# Mutating a minibinder against an Fe2OG dioxygenase domain

The target is an Fe2OG dioxygenase domain-containing protein from Bacteroidota.

Target sequence: MNNLLPKDGTVHYYGKIFTEEQSEIYYVKLLKEINWQHDVVKIFGKEITTKRKVAFLGDEGISYKYSGKTKIAENWLKFILEIKSTVEQISGEKFNACLLNYYHNGSEAMSWHSDNEKEILKHSAIASISFGAERKFGFKHNFSKEEISLMLENGSLLIMKDETQIYWKHKLYTNAKITEPRVNLTFRTILND

Starting binder: NTLTPEEFAAELARTRKAAHDAYGLDDPESQDRAIADLVAPDPEFVASLPKQMREFIAEERRK

Here is the predicted structure of the unmutated complex.
């Protein structure tokens, strides 16, 4: 498996890890069965409800600080555990939490950021599984400014690990031509108190 | 109802990070506009803020 990064981290793109049929089944279940909630953010102390929808699943007792608020993990769903098991088998990694993001169309995106919250086990693998619309995803090095990009396919696995979150930012690009949703599952190892 | 420059800078940095996390806004100009636009529709809330924050909101809305 080739590292997409030339230095200062490790990113592996496994491509599609599910058949077209499996991906469609999981995509439909994600849209229908996940308890999607609008995210709430504090701006100058005011709570603001966003359009973007999220969900957070994990092992009992897991919590995670996201968008300035603590989120307590909901119980795993059976089909999410199937996806988790497949990802762990392929990667050799173990995860205890999953943050789910629902992007309604190509105008919803994420600018350059790193997944460097204190609750995430340092240097641990972060596994990103994409369903639905294919979207462009990029990495930019904090110092050299090198950029690398790829298309995240329906049913595909991307793994970021080692120093990646220290030295690189990543981004989900906008694309006004995309009208269909993308659902992303981000498996993580959360430090529990 | 005022902040020192250091207190305002700290609160702005915290709020910019919240805007980054919630809306994926990576640059300060986009973050600042979003901050102002999200709270300005609530004038009672804005009136309750320290002077420096009220001035920040007014300035961003003029741009």
């Amino acid at each position: 498996m080739n590292n997409l990064l030339p230095k200062d981290g490790t990113v592996h793109y496994y491509g599609k890890i599910f058949t077209e049929e499996q991906s469609e089944i999981y995509y439909v279940k994600l849209l229908k069965e996940i308890n999607w909630q609008h995210d709430v953010v504090k701006i100058f102390g005011k709570e603001i409800t966003t359009k973007r929808k999220v969900a957070f699943l994990g092992d009992e007792g897991i919590s995670y600080k996201y968008s300035g608020k603590t989120k307590i993990a909901e119980n795993w769903l059976k089909f999410i555990l199937e996806i988790k098991s497949t990802v762990e088998q392929i990667s050799g990694e173990k995860f205890n939490a999953c943050l789910l993001n629902y992007y309604h169309n190509g105008s919803e995106a994420m600018s350059w950021h790193s997944d460097n919250e204190k609750e995430i086990l340092k240097h641990s693998a972060i596994a990103s599984i994409s369903f639905g619309a294919e979207r462009k995803f990029g990495f930019k090095h904090n110092f050299s400014k090198e950029e690398i990009s790829l298309m995240l396919e329906n049913g595909s696995l991307l793994i970021m690990k080692d120093e990646t979150q220290i030295y690189w930012k990543h981004k989900l690009y906008t694309n006004a031509k995309i009208t269909e949703p993308r659902v992303n599952l981000t498996f993580r190892t959360i430090l529990n108190d | 109802n005022t902040l020192t420059p250091e207190e305002f800078a700290a609160e702005l940095a915290r709020t910019r990070k919240a805007a980054h996390d919630a809306y994926g806004l990576d640059d300060p100009e986009s973050q600042d506009r979003a901050i102002a636009d999200l709270v300005a529709p609530d004038p009672e809330f804005v009136a309750s803020l320290p002077k420096q924050m009220r001035e920040f909101i007014a300035e961003e809305r003029r741009k």

All structures and binding outcomes here are computed predictions, with no experiment behind them.

## D21T/G24Q

Problem: Binder D21, in helix 1, grazes target Y66, S67 and M110, while loop residue G24 hydrogen-bonds through its backbone to target S111. Would swapping the starting binder for D21T/G24Q improve predicted binding?

Solution: No, it is a setback, and no reliable pose emerges. The loop may need glycine's flexibility to meet S111, though D21T could also be responsible.

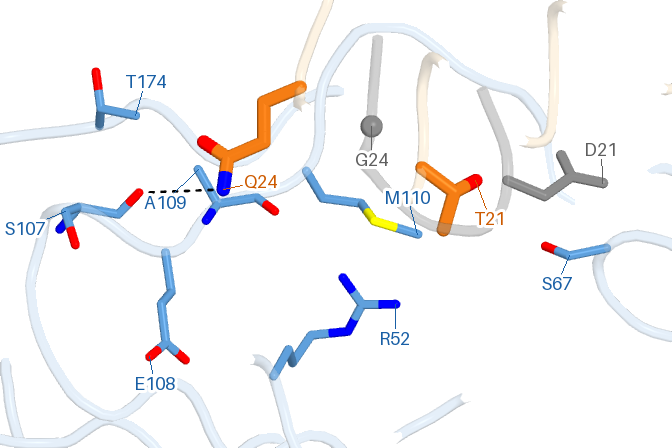
D21T/G24Q near target R52, S67 and M110, with old side chains gray, new ones orange and target residues blue. Dashes in these pictures mark polar contacts in a single prediction; the text follows the consensus of the predictions, so the two can differ.

## Y23E/D26V

Problem: Binder Y23, in helix 1, rests against target T50, and loop residue D26 against target W112. Is Y23E/D26V a gain, a loss or neutral for predicted binding?

Solution: A loss, with the binder's placement left uncertain. Giving up either the aromatic ring or the loop's charge could be the cause.

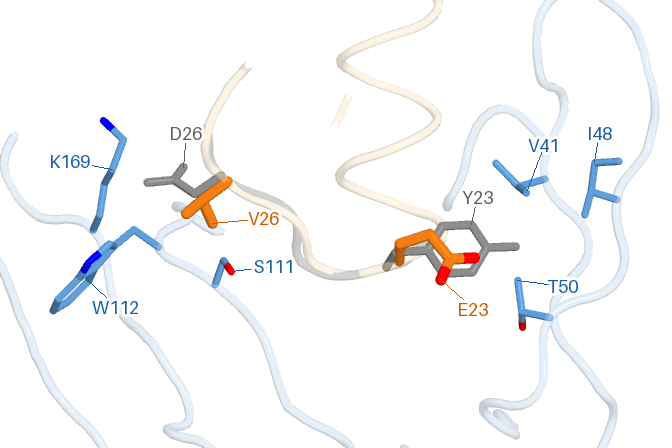
Y23E/D26V laid onto the earlier pose, near target T50, W112 and K169.

## T15S

Problem: Binder T15, in helix 1, lies against target I43 and F44. What is the predicted consequence of T15S for target engagement?

Solution: Probably stronger engagement, so this design becomes the incumbent. S15 keeps both contacts and hydrogen-bonds to the backbone of F44. The pose shifts: binder A18 reaches target V41 and I43, and binder H20 meets target S111, while binder A22, Y23 and V39 lose contacts. Shedding threonine's methyl group may let the hydroxyl approach the target backbone.

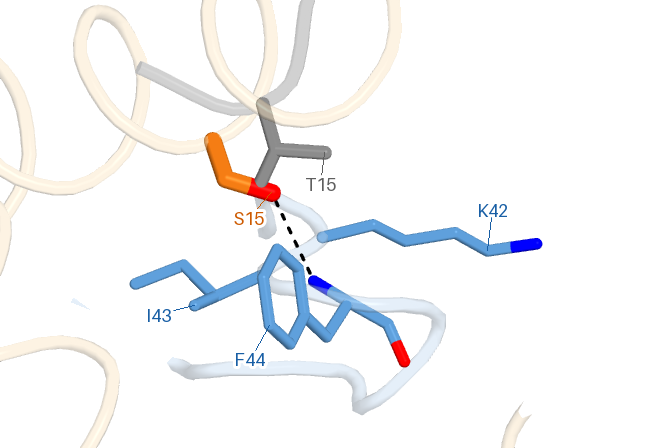
T15S beside target K42, I43 and F44.

## A19L

Problem: Binder A19, in helix 1, only brushes target I43. Is the A19L design predicted to hold on as well as the incumbent?

Solution: No, it holds on less well. Leucine packs against I43, but the pose moves and binder A18 loses target V41 and I43. Although binder Y23 and V39 regain contacts, the extra bulk probably displaces the helix from a better fit.

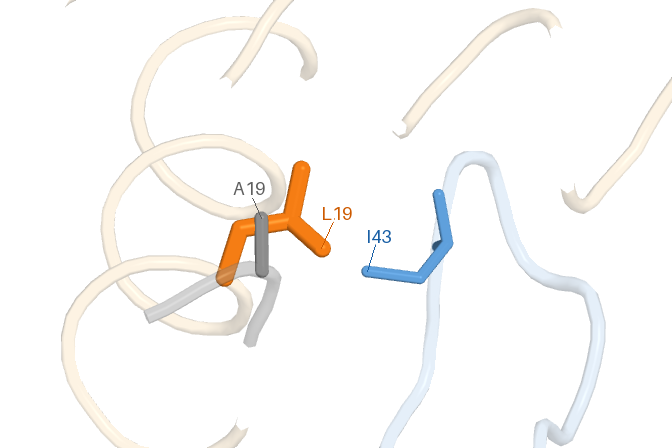
A19L beside target I43.

## F8Q/A19P

Problem: In binder helix 1, F8 lightly touches target F44, and A19 grazes target I43. Would dropping F8Q/A19P mean missing a better predicted binder?

Solution: No, predicted binding declines sharply, with no dependable pose. Proline probably disrupts the helix, and losing phenylalanine may loosen the binder's core, but these effects cannot be separated.

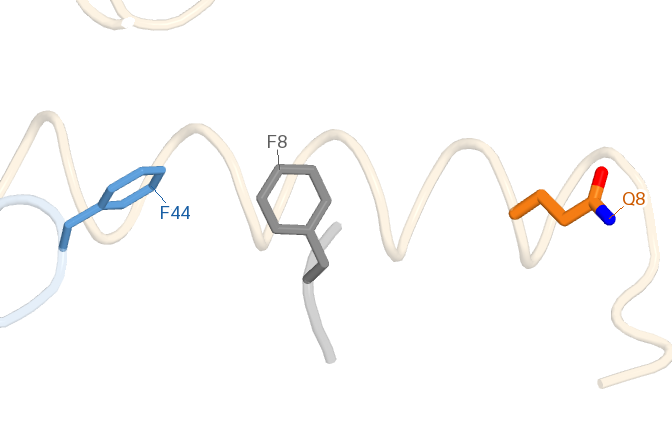
F8Q laid onto the earlier pose, near target F44.

## H20K/L38D

Problem: Binder H20, in helix 1, contacts target S111 and H113 and hydrogen-bonds to the S111 backbone. Binder L38, in helix 2, touches target I48. Does H20K/L38D improve predicted binding?

Solution: No, it makes it worse. K20 retains only the packing against S111, and binder A18 loses target I43. D38 still meets I48, but placing a charge against this hydrophobic side chain is a plausible cost.

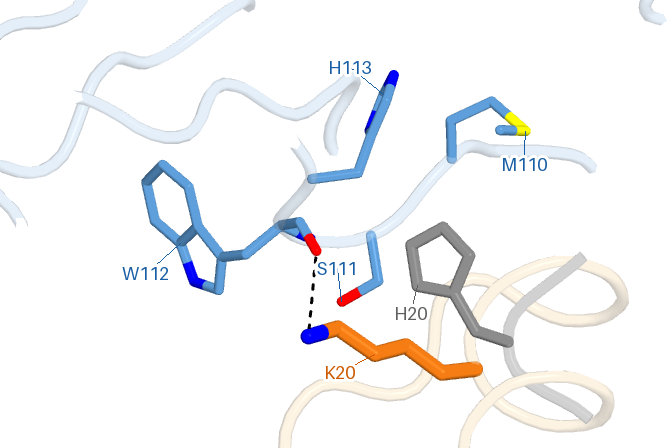
H20K near target S111, W112 and H113.

## A18E/R33K

Problem: Binder A18, in helix 1, sits against target V41 and I43, while R33, in helix 2, has no lasting target contact. Would swapping the incumbent for A18E/R33K improve predicted binding?

Solution: No, it is a setback. E18 packs against target K42 and hydrogen-bonds to its backbone, while K33 stays clear of the target. The pose shifts, and binder H20 loses its packing against target S111. Glutamate may be too large or too charged for this spot.

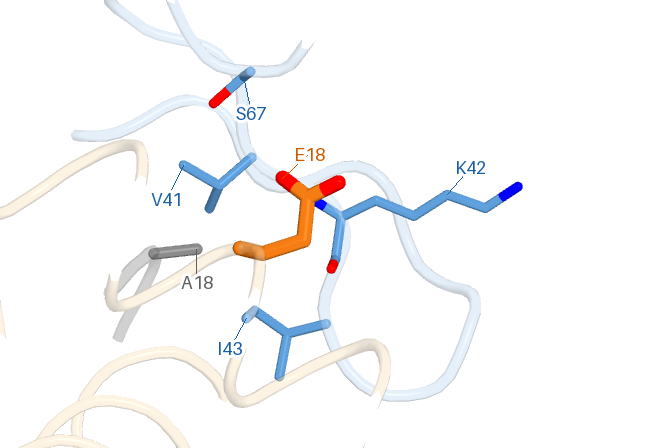
A18E near target V41, K42 and I43.

## E11Q

Problem: Binder E11, in helix 1, leans on target F44. Is E11Q a gain, a loss or neutral for predicted binding?

Solution: Neutral, so the incumbent stays. Q11 hardly reaches F44, while binder H20 picks up target A109. The negative charge appears dispensable when a similar polar side chain takes its place.

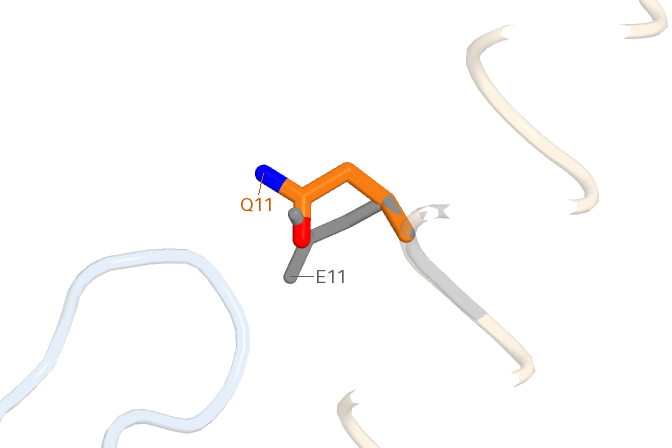
E11Q, with the old binder laid onto the new pose.

## H20M

Problem: Binder H20 touches target H113 and S111, hydrogen-bonding to the latter's backbone. What is the predicted consequence of H20M for engagement?

Solution: Probably no change, and the mutation is not kept. M20 preserves only the S111 packing. Binder A18 loses its contacts, while binder A22, Y23 and V39 regain theirs. Histidine's hydrogen bond seems unnecessary, so its loss alone is unlikely to explain the H20K/L38D result.

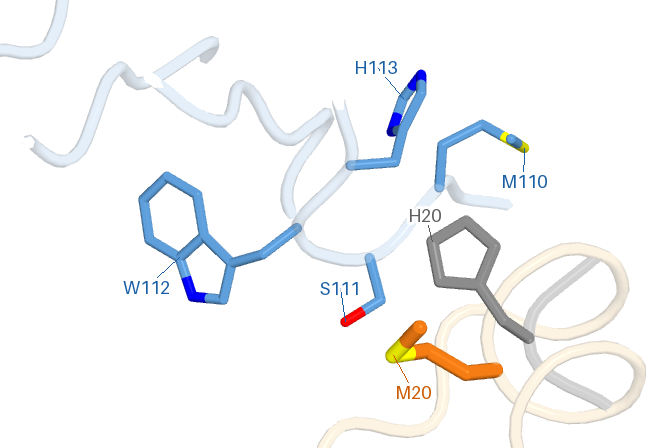
H20M near target S111, W112 and H113.

## E11L

Problem: Binder E11 rests against the ring of target F44. Is the E11L design predicted to hold on as well as the incumbent?

Solution: No, it holds on less well, and its pose is uncertain. Leucine might seem a natural partner for phenylalanine, but the tolerance of glutamine suggests that this position prefers a polar tip.

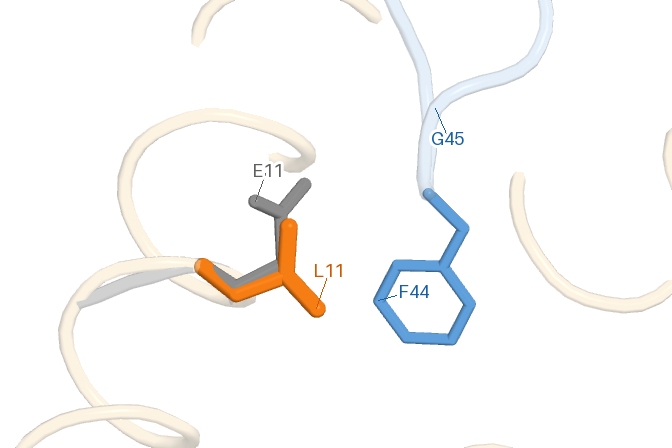
E11L laid onto the earlier pose, near target F44 and G45.

## E11W/A18E

Problem: Binder E11 contacts target F44, and binder A18 contacts target V41 and I43. Would dropping E11W/A18E mean missing a better predicted binder?

Solution: No, predicted binding declines. W11 covers target F44 and G45, and E18 again bonds to the target K42 backbone. The pose shifts, with the same contact changes elsewhere as in A18E/R33K. That makes the shared glutamate a suspect, though it is never tested alone.

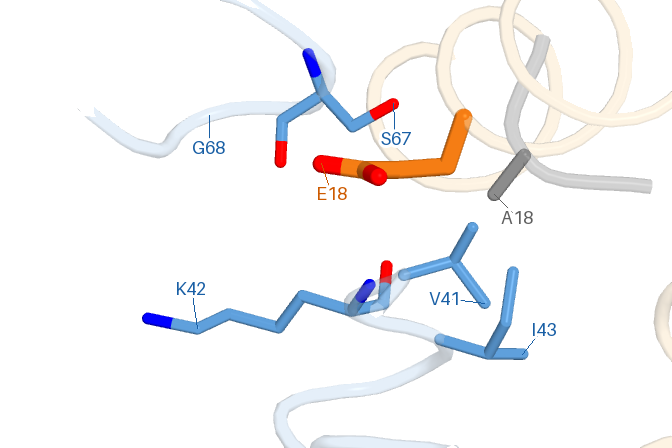
A18E near target V41, K42 and I43.

## E11V/I35W

Problem: Binder E11 touches target F44, and binder I35, in helix 2, nestles against target I43 and F44. Does E11V/I35W improve predicted binding?

Solution: No, it makes it much worse, leaving no trustworthy pose. Tryptophan may crowd the space around I43 and F44, while valine removes the polar tip at position 11 and suits helices poorly.

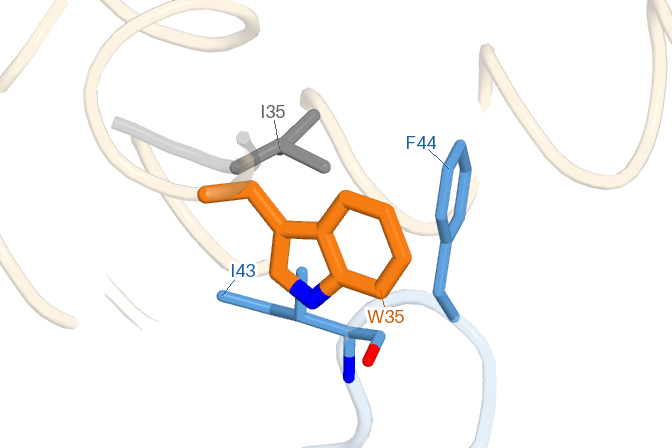
I35W laid onto the earlier pose, beside target I43 and F44.

## L25G/F45W

Problem: Binder loop residue L25 skims target S111, and binder F45, in helix 3, lies against target K46. Would swapping the incumbent for L25G/F45W improve predicted binding?

Solution: Yes, it is a large improvement and becomes the incumbent, retaining T15S. G25 forms a backbone-to-backbone hydrogen bond with target W112, and W45 spans target G45 and K46. The backbones of binder D21 and A22 also bond to target Y66 and R52, respectively. Glycine may let the loop settle closer while tryptophan offers a broader surface, but neither can be credited alone.

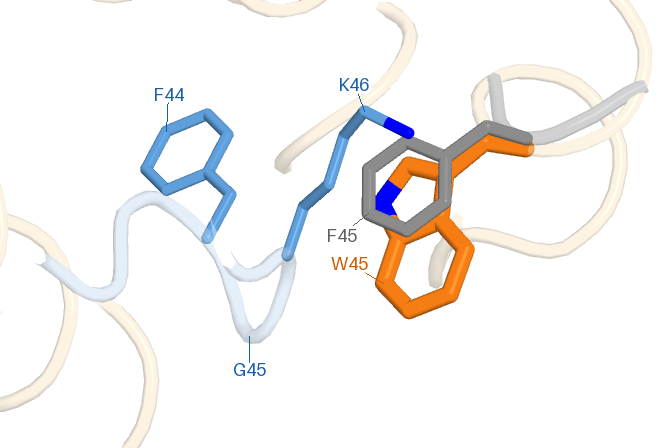
F45W near target F44, G45 and K46, with the old binder laid onto the new pose.

## S15N

Problem: Binder S15 touches target I43 and F44 and hydrogen-bonds to the F44 backbone. Is S15N a gain, a loss or neutral for predicted binding?

Solution: A large loss. N15 keeps those interactions, but binder E11 and L12 lose F44, even as binder L49 gains it. Since serine outperforms both threonine and asparagine, space here is probably tight.

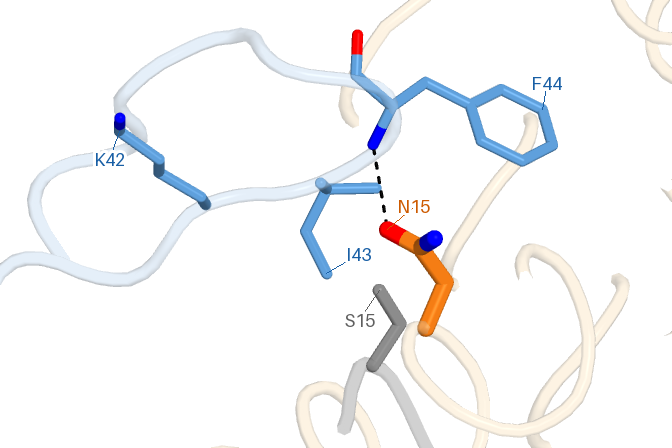
S15N beside target K42, I43 and F44.

## A18S/H20R

Problem: In the incumbent, binder A18 contacts target V41, and binder H20 just reaches target H113. What is the predicted consequence of A18S/H20R for engagement?

Solution: Probably stronger engagement, making this the incumbent. S18 hydrogen-bonds to the backbone of target K42, and R20 to that of target S114. Binder E11 gains a bond to the target G45 backbone, and binder D26 engages target H113 and S114, though binder D42 and W45 lose some packing. Serine may supply glutamate's K42 bond without its bulk or charge, while arginine adds reach. Their separate contributions are unknown.

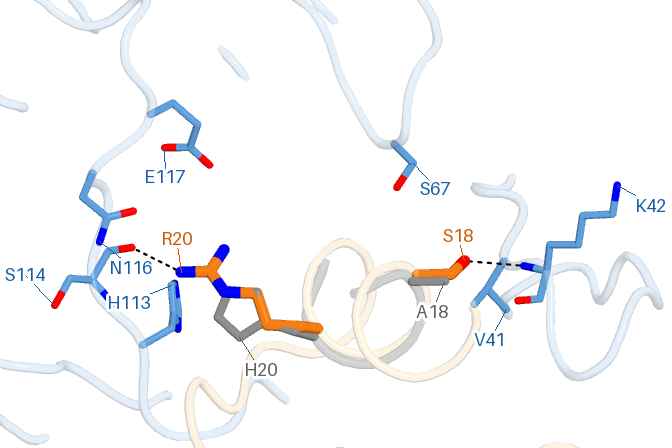
A18S/H20R near target K42, H113 and S114.

## V39G

Problem: Binder V39, in helix 2, touches target I43. Is the V39G design predicted to hold on as well as the incumbent?

Solution: No, it holds on less well. G39 makes no stable target contact. Glycine removes hydrophobic cover from I43 and may also weaken the helix.

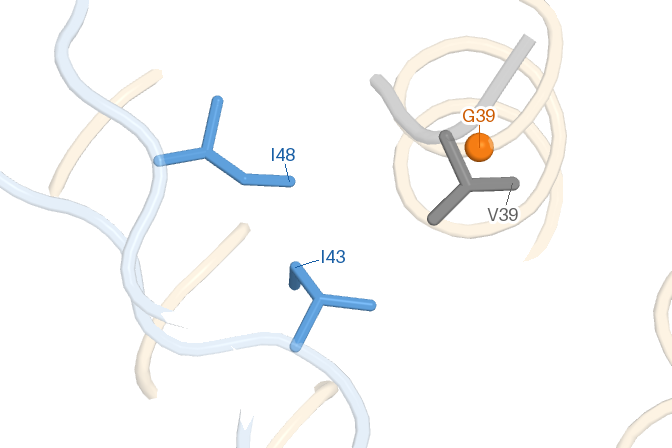
V39G near target I43 and I48.

## What the target wants

The best design carries T15S/A18S/H20R/L25G/F45W. It has a confidently modelled interface and is predicted to bind far better than the starting binder.

Final binder: NTLTPEEFAAELARSRKSARDAYGGDDPESQDRAIADLVAPDPEWVASLPKQMREFIAEERRK

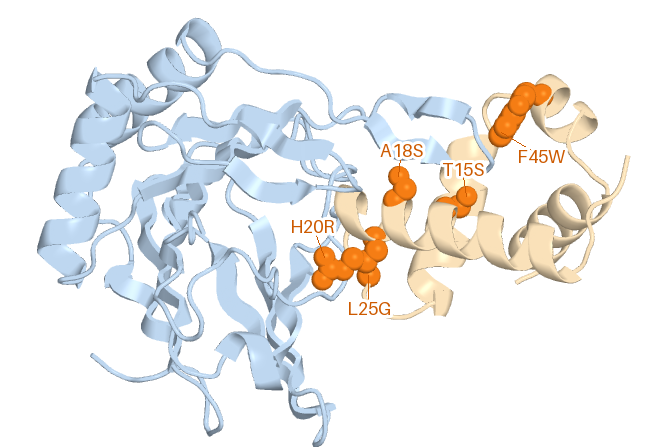
The final complex, with the target pale blue, the binder pale orange and mutated side chains as orange spheres.

The predictions favor hydrophobic cover around target I43 and F44. Binder I35, L38 and V39 pack against I43, while L12, I35, W45, L49, M53, F56 and I57 surround F44, though several of these are never varied. Binder W45 also meets target K46, which forms a salt bridge with binder D42.

Along binder helix 1, they favor polar groups that reach the target backbone: glutamate at 11, small serines at 15 and 18, and a long arginine at 20. Binder D21 and A22 bond to target Y66 and R52, respectively. The stretch from binder Y23 to D26, with its two glycines, pairs with the backbone of target S111 and W112, and D26 forms a salt bridge with target K169.

The predictions argue against leucine at binder position 11, extra bulk at 15 or 19, and glycine at 39. Glutamate at 18, proline at 19, tryptophan at 35, aspartate at 38 and replacements for G24 or D26 also look unfavorable, although that evidence comes only from paired mutations.